# Matching a phenylalanine-rich surface edged with charge

The target was a DUF6970 domain-containing protein from Bacteroidota. The site combined two demands. F40, F41 and F59 offered broad, greasy aromatic surface, which favors nonpolar partners. Around them lay acids (E11, D39, D43, D64) and bases (R18, K62, K66), which penalize a partner of the wrong charge or one that buries them unanswered. A binder therefore had to cover the rings without neglecting the rim.

Target sequence: MQTLIKKFEAEKVQNPPRSIYSYTYKSKTVYYVTAPCCDFFTDLYDENCNLIGHPDGGFTGKGDMKMPDFEKEKSNEKLIWTDSRK

The starting binder was a 92-residue minibinder of helices and loops. Structures and binding effects alike were computed by a model, not measured, so whether any design truly binds is unknown.

Starting binder sequence: GKEELRRETEESLAASEKALAAKLAAGEKLSPSEAGMPEPSEEDKREVLRKRTVNALIENLRQMRENAGDPEVTIAMLRERIAMKRFMLANL

A model of the two together, with the target as the first chain:
């Protein structure tokens, strides 16, 4: 998790700023990174901070179309971090 | 109007194609998490055109042109942008 925050802190701050949420998904903790503007994908990382997919976002809003069940199956939402830079 | 939308789509497509070519020339590869990602269906692409106003599409296209070279924009994002923009030009 700290590695993921450091990665985004090294990148240009986005508009709107990125946030990281944790969820329970398929009995595992996952980290969801919000999309900035301009039809970016959202990111979903596993508990080891490996990118596992893009549940939504993009030009179509459907992400990578590999996790159609994410919205229905996700639970235990917690806000972990919001990029506060300007 | 519709002619402005076509022009913005053409310019934004060119920016996406240039950015993708630059990433490939630099040796960047499609990440394993993005490998095997299906192309958007025609219905998904038509839904974008049904749900967004012309002005919203123009603004989105301008933003995608401006950010096409940003390091956060991945090969998968550029491929989706190109596919959608080509669909738009064929259907406008």

## The 33–39 loop beside L51, I52 and K66

The first candidate carried S33R, P38E and E39D, and was expected to hurt. In the starting design, binder S33 lay against target L51 and I52 while its backbone hydrogen-bonded to K66; P38 packed on M65, and E39 only grazed it. The candidate's own contacts could not be read reliably. Placing a large, charged arginine against two nonpolar residues may have contributed.

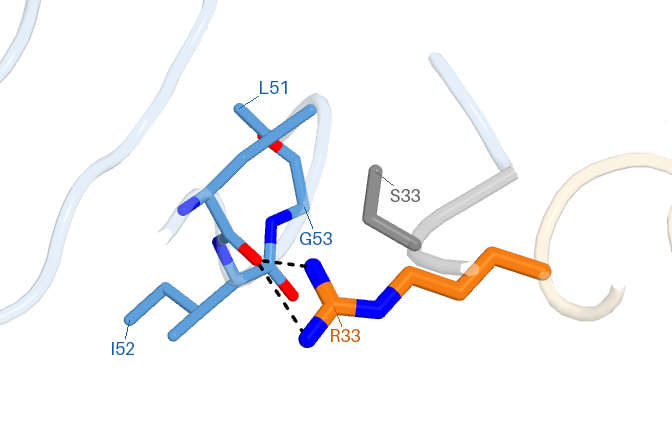
S33R in close-up, with the old side chain in gray, the new one in orange and target residues L51, I52 and G53 in blue. Each close-up shows one of several predicted models, with close polar atoms joined by dashes; the text follows the consensus of the predictions, so the two can differ.

The next candidate combined S33A, A35E and E72K. It was expected to help, and all three mutations entered the reference. A33 kept every contact of S33, and residue 35 kept its backbone hydrogen bond to K66. The clearest change was at 72: the glutamate had hydrogen-bonded to Q14 but sat near the like-charged E11, whereas K72 packed on F40, although now close to R18. Relief of the acid–acid repulsion is a plausible reason, but the three shares were not separated.

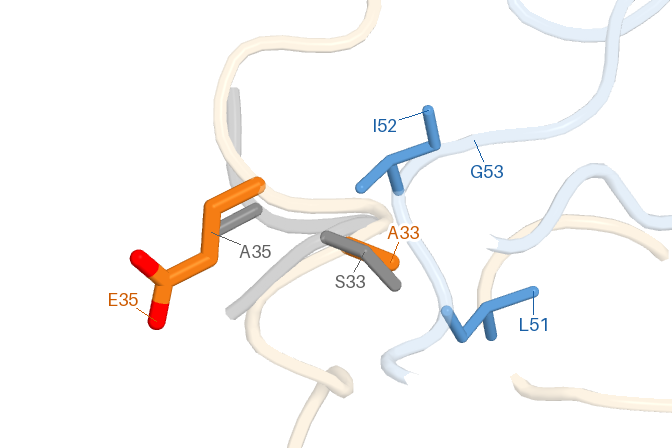
S33A and A35E in close-up, with target residues L51, I52 and G53.

## Helix 4 against F59, and D44 beside K62

E35D, M64F and E80F came next, and together were expected to hurt badly. In the reference, E80 packed on F41, G58, F59 and T60, and its side chain hydrogen-bonded to T60 and to the backbone of F59. M64 also packed on F59. No dependable new contacts emerged, but phenylalanine at 80 cannot form the glutamate's side-chain hydrogen bonds, a likely part of the loss.

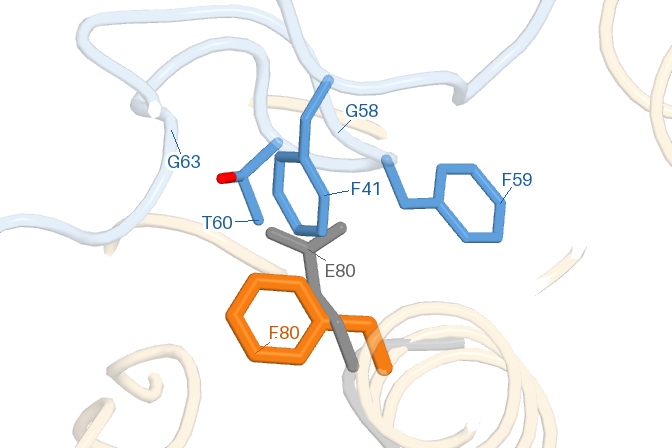
E80F in close-up, with target residues F41, G58, F59, T60 and G63.

A candidate with D44W, A76F and M88W was likewise expected to hurt badly. Binder D44 had packed on K62 and formed a salt bridge with it, M88 had packed on F59, and A76 had only brushed F41. Tryptophan at 44 has no charge with which to answer the lysine, which probably mattered, though the two other bulky replacements may share the blame.

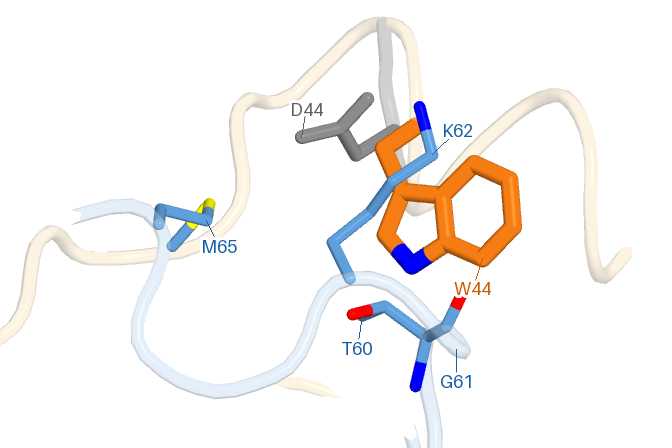
D44W laid onto the earlier design's pose, with target residues T60, G61, K62 and M65.

With V73M, E80K and R81K, another large loss was expected. V73 had packed on F40, and R81 had lain only lightly against C38, D39, F40 and F59. E80K reversed the charge of a residue that had been holding F59 and T60 through hydrogen bonds. That reversal is a reasonable suspect, but the new interface was too uncertain to confirm it.

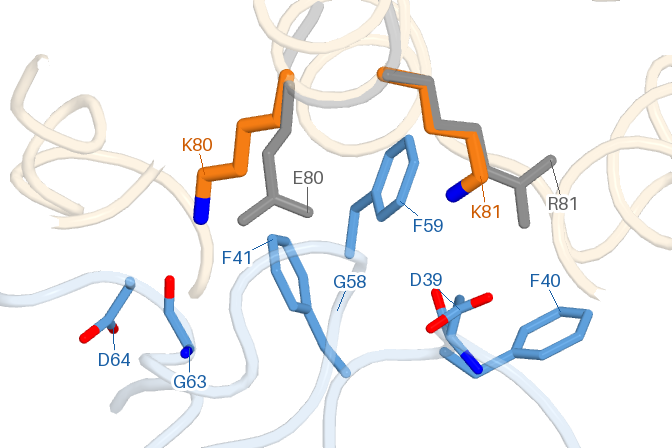
E80K and R81K laid onto the earlier design's pose, with target residues D39, F40, F41, G58, F59, G63 and D64.

E35L and E80M formed a smaller set, yet it too was expected to hurt badly. Methionine could still offer nonpolar bulk to F41 and F59, but not the carboxylate that had bonded to T60 and the F59 backbone. Loss of that polar group would fit all three replacements tried at 80, although E35L, near K66, also removed a negative charge.

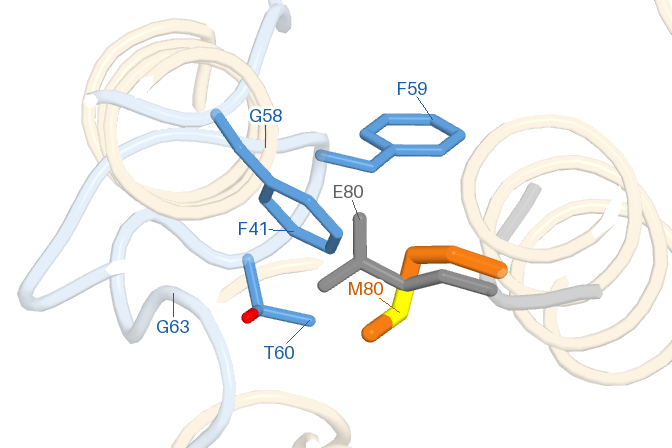
E80M laid onto the earlier design's pose, with target residues F41, G58, F59, T60 and G63.

## The H54 edge and the K62 corner

E34Y, E39R and V48A were tested together, and the candidate was expected to hurt badly. Binder E34 had packed on and hydrogen-bonded to H54, while V48 had covered F59 and T60. E39 hardly met M65. Trimming valine to alanine removed nonpolar surface, and tyrosine removed the acid facing H54. Either could have weakened the interface; the model gave no firm contacts to decide between them.

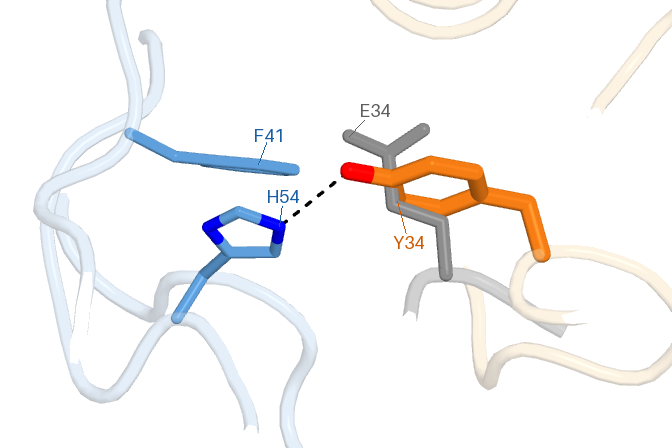
E34Y in close-up, with target residues F41 and H54.

A33P with E39L was expected to make essentially no difference, and the reference stood. P33 still packed on L51 and I52, reached G53 as well, and kept the backbone hydrogen bond to K66. L39 made no steady contact. Elsewhere, E80 lost its packing on G58 and its hydrogen bond to T60, which may have offset the small gain at 33.

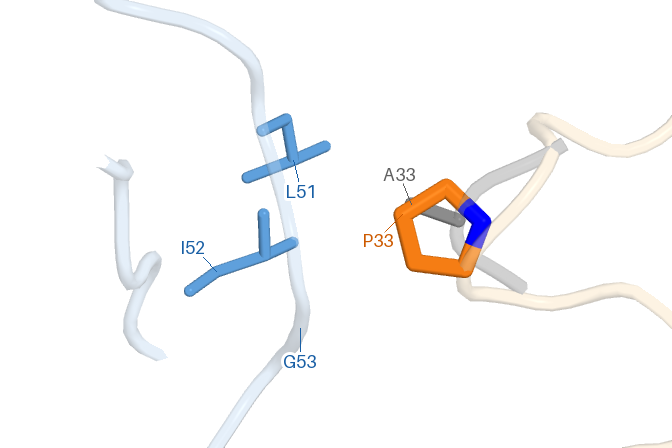
A33P in close-up, with target residues L51, I52 and G53.

D44Y and A76L returned to the K62 corner, and the pair was expected to hurt badly. Tyrosine, like the earlier tryptophan, is aromatic but lacks the negative charge that D44 had paired with K62. The repeated loss is consistent with a need for that charge. Still, A76 was enlarged both times, so the evidence at 44 remained indirect.

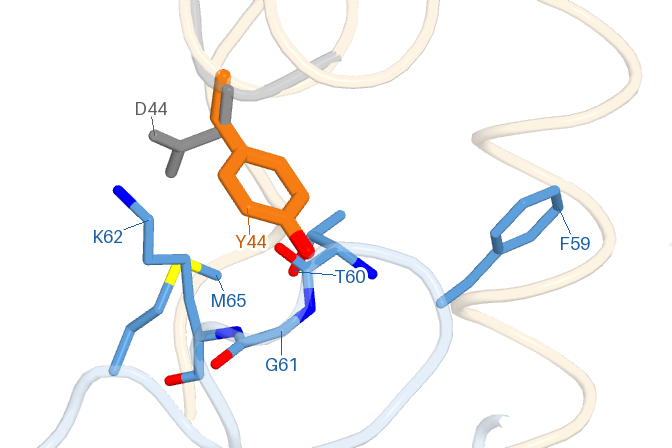
D44Y laid onto the earlier design's pose, with target residues F59, T60, G61, K62 and M65.

## The F40 surface

M64F, N67M and M77F were expected to help greatly, and all three joined the reference. F64 moved from F59 to C38 and F40, M67 covered P36 as well as F40, and F77 packed on F40. The set replaced a polar asparagine and two flexible methionines with a more aromatic, wholly nonpolar surface, a sensible match for F40. N60 also gained a hydrogen bond to D39, and K72 was no longer close to R18. M64F had appeared in an earlier losing set, so its effect evidently depended on its companions.

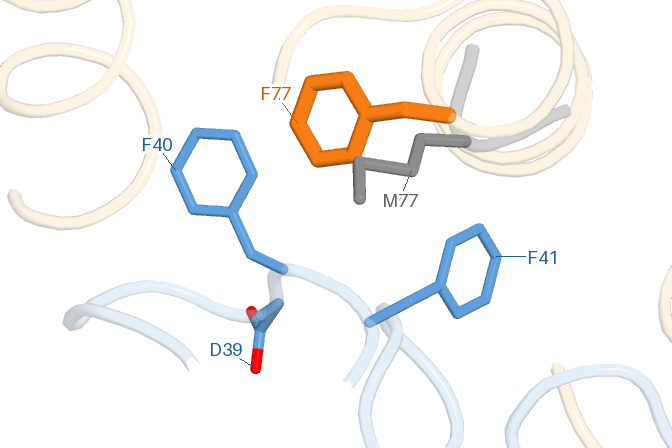
M77F in close-up, with target residues D39, F40 and F41.

E3A and A56F were expected to leave binding about the same. Neither position steadily touched the target before or after mutation, which fits the flat result. The one recorded change was indirect: F64 lost its packing on F40.

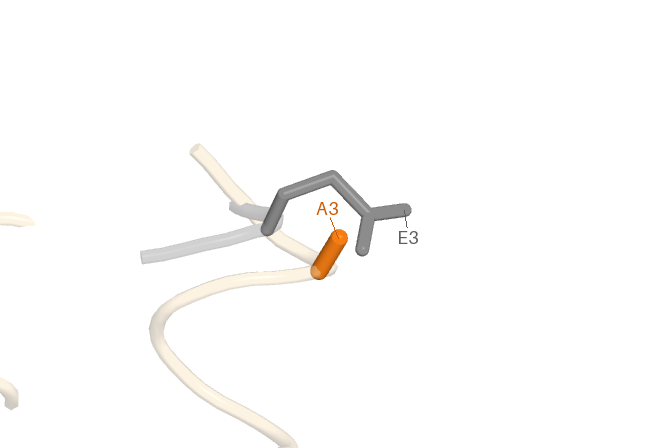
E3A in close-up, where no target residue is close enough to be drawn.

A33E and F77Q were expected to hurt badly, even though contacts seemed to survive. E33 still packed on L51 and I52 with its backbone bonded to K66, and Q77 packed on F40 and F41 while its side chain hydrogen-bonded to the backbones of D39 and F41. E34, however, lost L51. Polar glutamine is probably a poorer partner than phenylalanine for the F40 ring, and the added hydrogen bonds did not compensate.

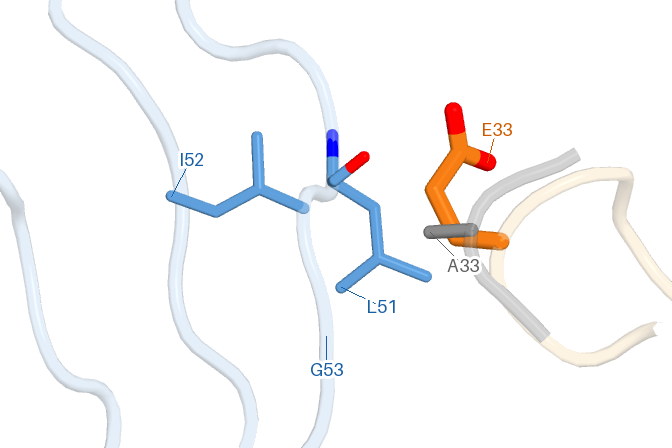
A33E in close-up, with target residues L51, I52 and G53.

## From T60 and M65 across to E11 and D43

P38Y, P40R and P71S were expected to hurt badly. The three prolines had packed on M65, T60 and E11 respectively. No trustworthy replacement contacts were available, so the contacts do not show which substitution did the damage.

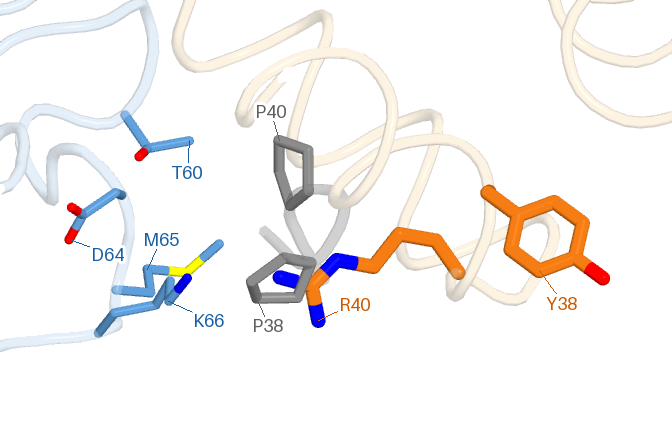
P38Y and P40R laid onto the earlier design's pose, with target residues T60, D64, M65 and K66.

K72Q, F77Q and R81L were also expected to hurt badly. In the reference, K72 packed on P36 and F40, hydrogen-bonded to the F41 backbone and formed a salt bridge with D43. Q72 instead bonded to Q14 and R18, and being neutral could not keep the salt bridge. Q77 again gained hydrogen bonds to the D39 and F41 backbones, while L81 still packed on F59. Loss of charge at 72 and of the ring at 77 are both plausible causes.

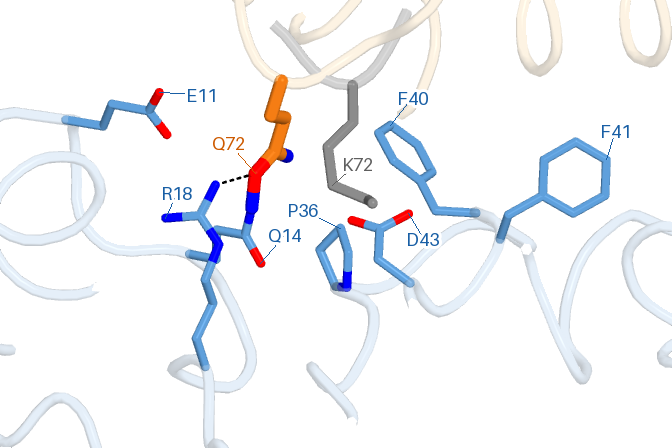
K72Q in close-up, with target residues E11, Q14, R18, P36, F40, F41 and D43.

For E34Q with P71V, the expectation was a plain loss, smaller than the preceding one. Q34 kept the hydrogen bond to H54 but no longer packed on L51 or H54, and V71 scarcely met E11 and R18 where proline had packed on E11. Reduced packing is the simplest reading, shared between the two sites.

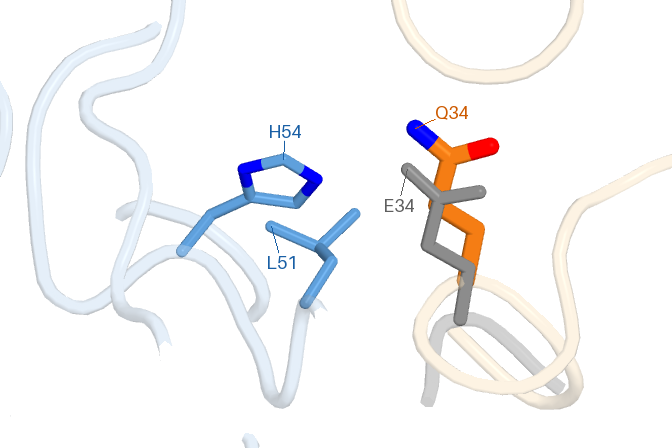
E34Q in close-up, with target residues L51 and H54.

E35A, F64M and F77M were expected to hurt badly. M64 swung back to F59, giving up C38 and F40, while M77 packed on F40 and F41. M67 lost P36, N60 lost D39, and K72 again sat near R18. Reduced aromatic cover over F40 probably contributed, but E35A also removed a charge, despite an unchanged backbone bond to K66.

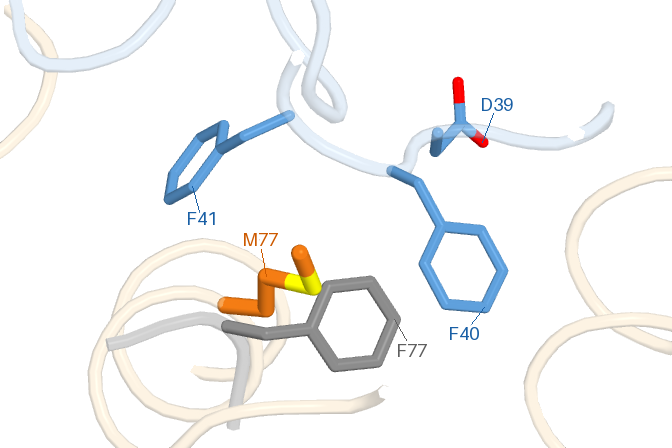
F77M in close-up, with target residues D39, F40 and F41.

## The end of helix 4 and the K66 contact

A56F, now paired with M88E, was expected to help greatly, and both mutations were carried forward. Neither residue steadily touched the target before or after. M37 gained H54 and K85 gained F59, while V48 and R52 lost F59. These mixed changes do not explain so large a gain. Since A56F had shown no benefit beside E3A, M88E is the likelier source, though it was never tested alone.

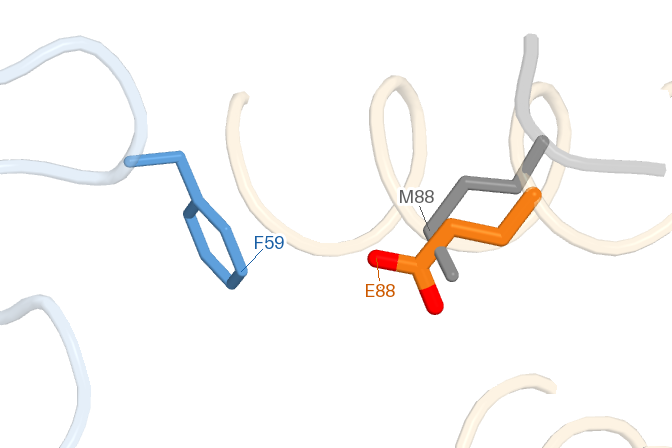
M88E in close-up, with target residue F59.

E35M and R81H were expected to hurt badly. M35 retained the backbone hydrogen bond to K66, and H81 still packed on F59, though F64 lost C38. Losing the negative charge near K66 is one possible reason, but the listed contacts alone do not account for the size of the drop.

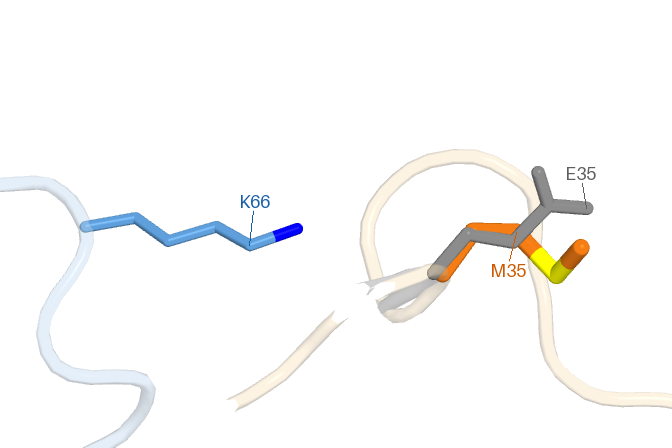
E35M in close-up, with target residue K66.

## The resulting interface and what the site wants

The best design overall was the reference carrying S33A, A35E, E72K, M64F, N67M, M77F, A56F and M88E, expected to bind far better than the start.

Best binder sequence: GKEELRRETEESLAASEKALAAKLAAGEKLSPAEEGMPEPSEEDKREVLRKRTVNFLIENLRQFREMAGDPKVTIAFLRERIAMKRFELANL

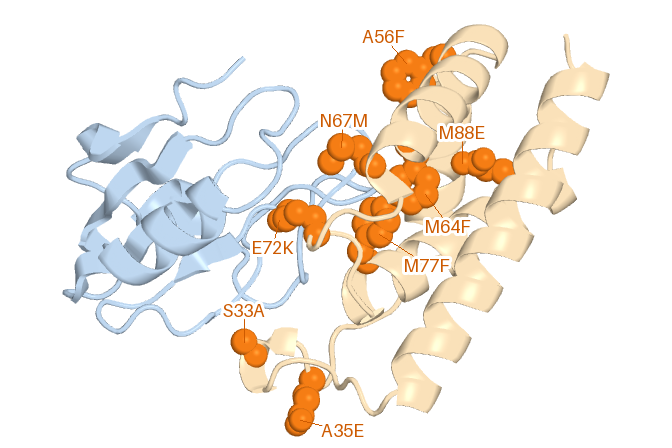
The whole final complex, with the target in pale blue, the binder in pale orange and the side chains that differ from the start as orange spheres.

The predictions favored nonpolar cover over F40: phenylalanine at 64 and 77, methionine at 67 and valine at 73. Glutamine at 77 was present in two large losses, despite its extra hydrogen bonds, so counting contacts was a poor guide there.

Around the rings, they favored charges that answered the target's own: D44 for K62, K72 for D43, and glutamate at 80 for the backbone of F59. Every replacement tried at 44 and 80 accompanied a large loss, always with other mutations. Glutamate at 35 was also best kept, although its side chain had no recorded contact. E34 suited H54 and L51, and arginine was the safer choice at 81.

Small residues suited position 33, where alanine and proline served about equally, whereas arginine and glutamate appeared only in losing sets. The prolines at 38, 40 and 71 were best left alone, though none was tested singly. Position 39 mattered little when changed to leucine. Finally, M88E suggested that residues without steady target contact can still matter, for reasons the modelled contacts did not reveal.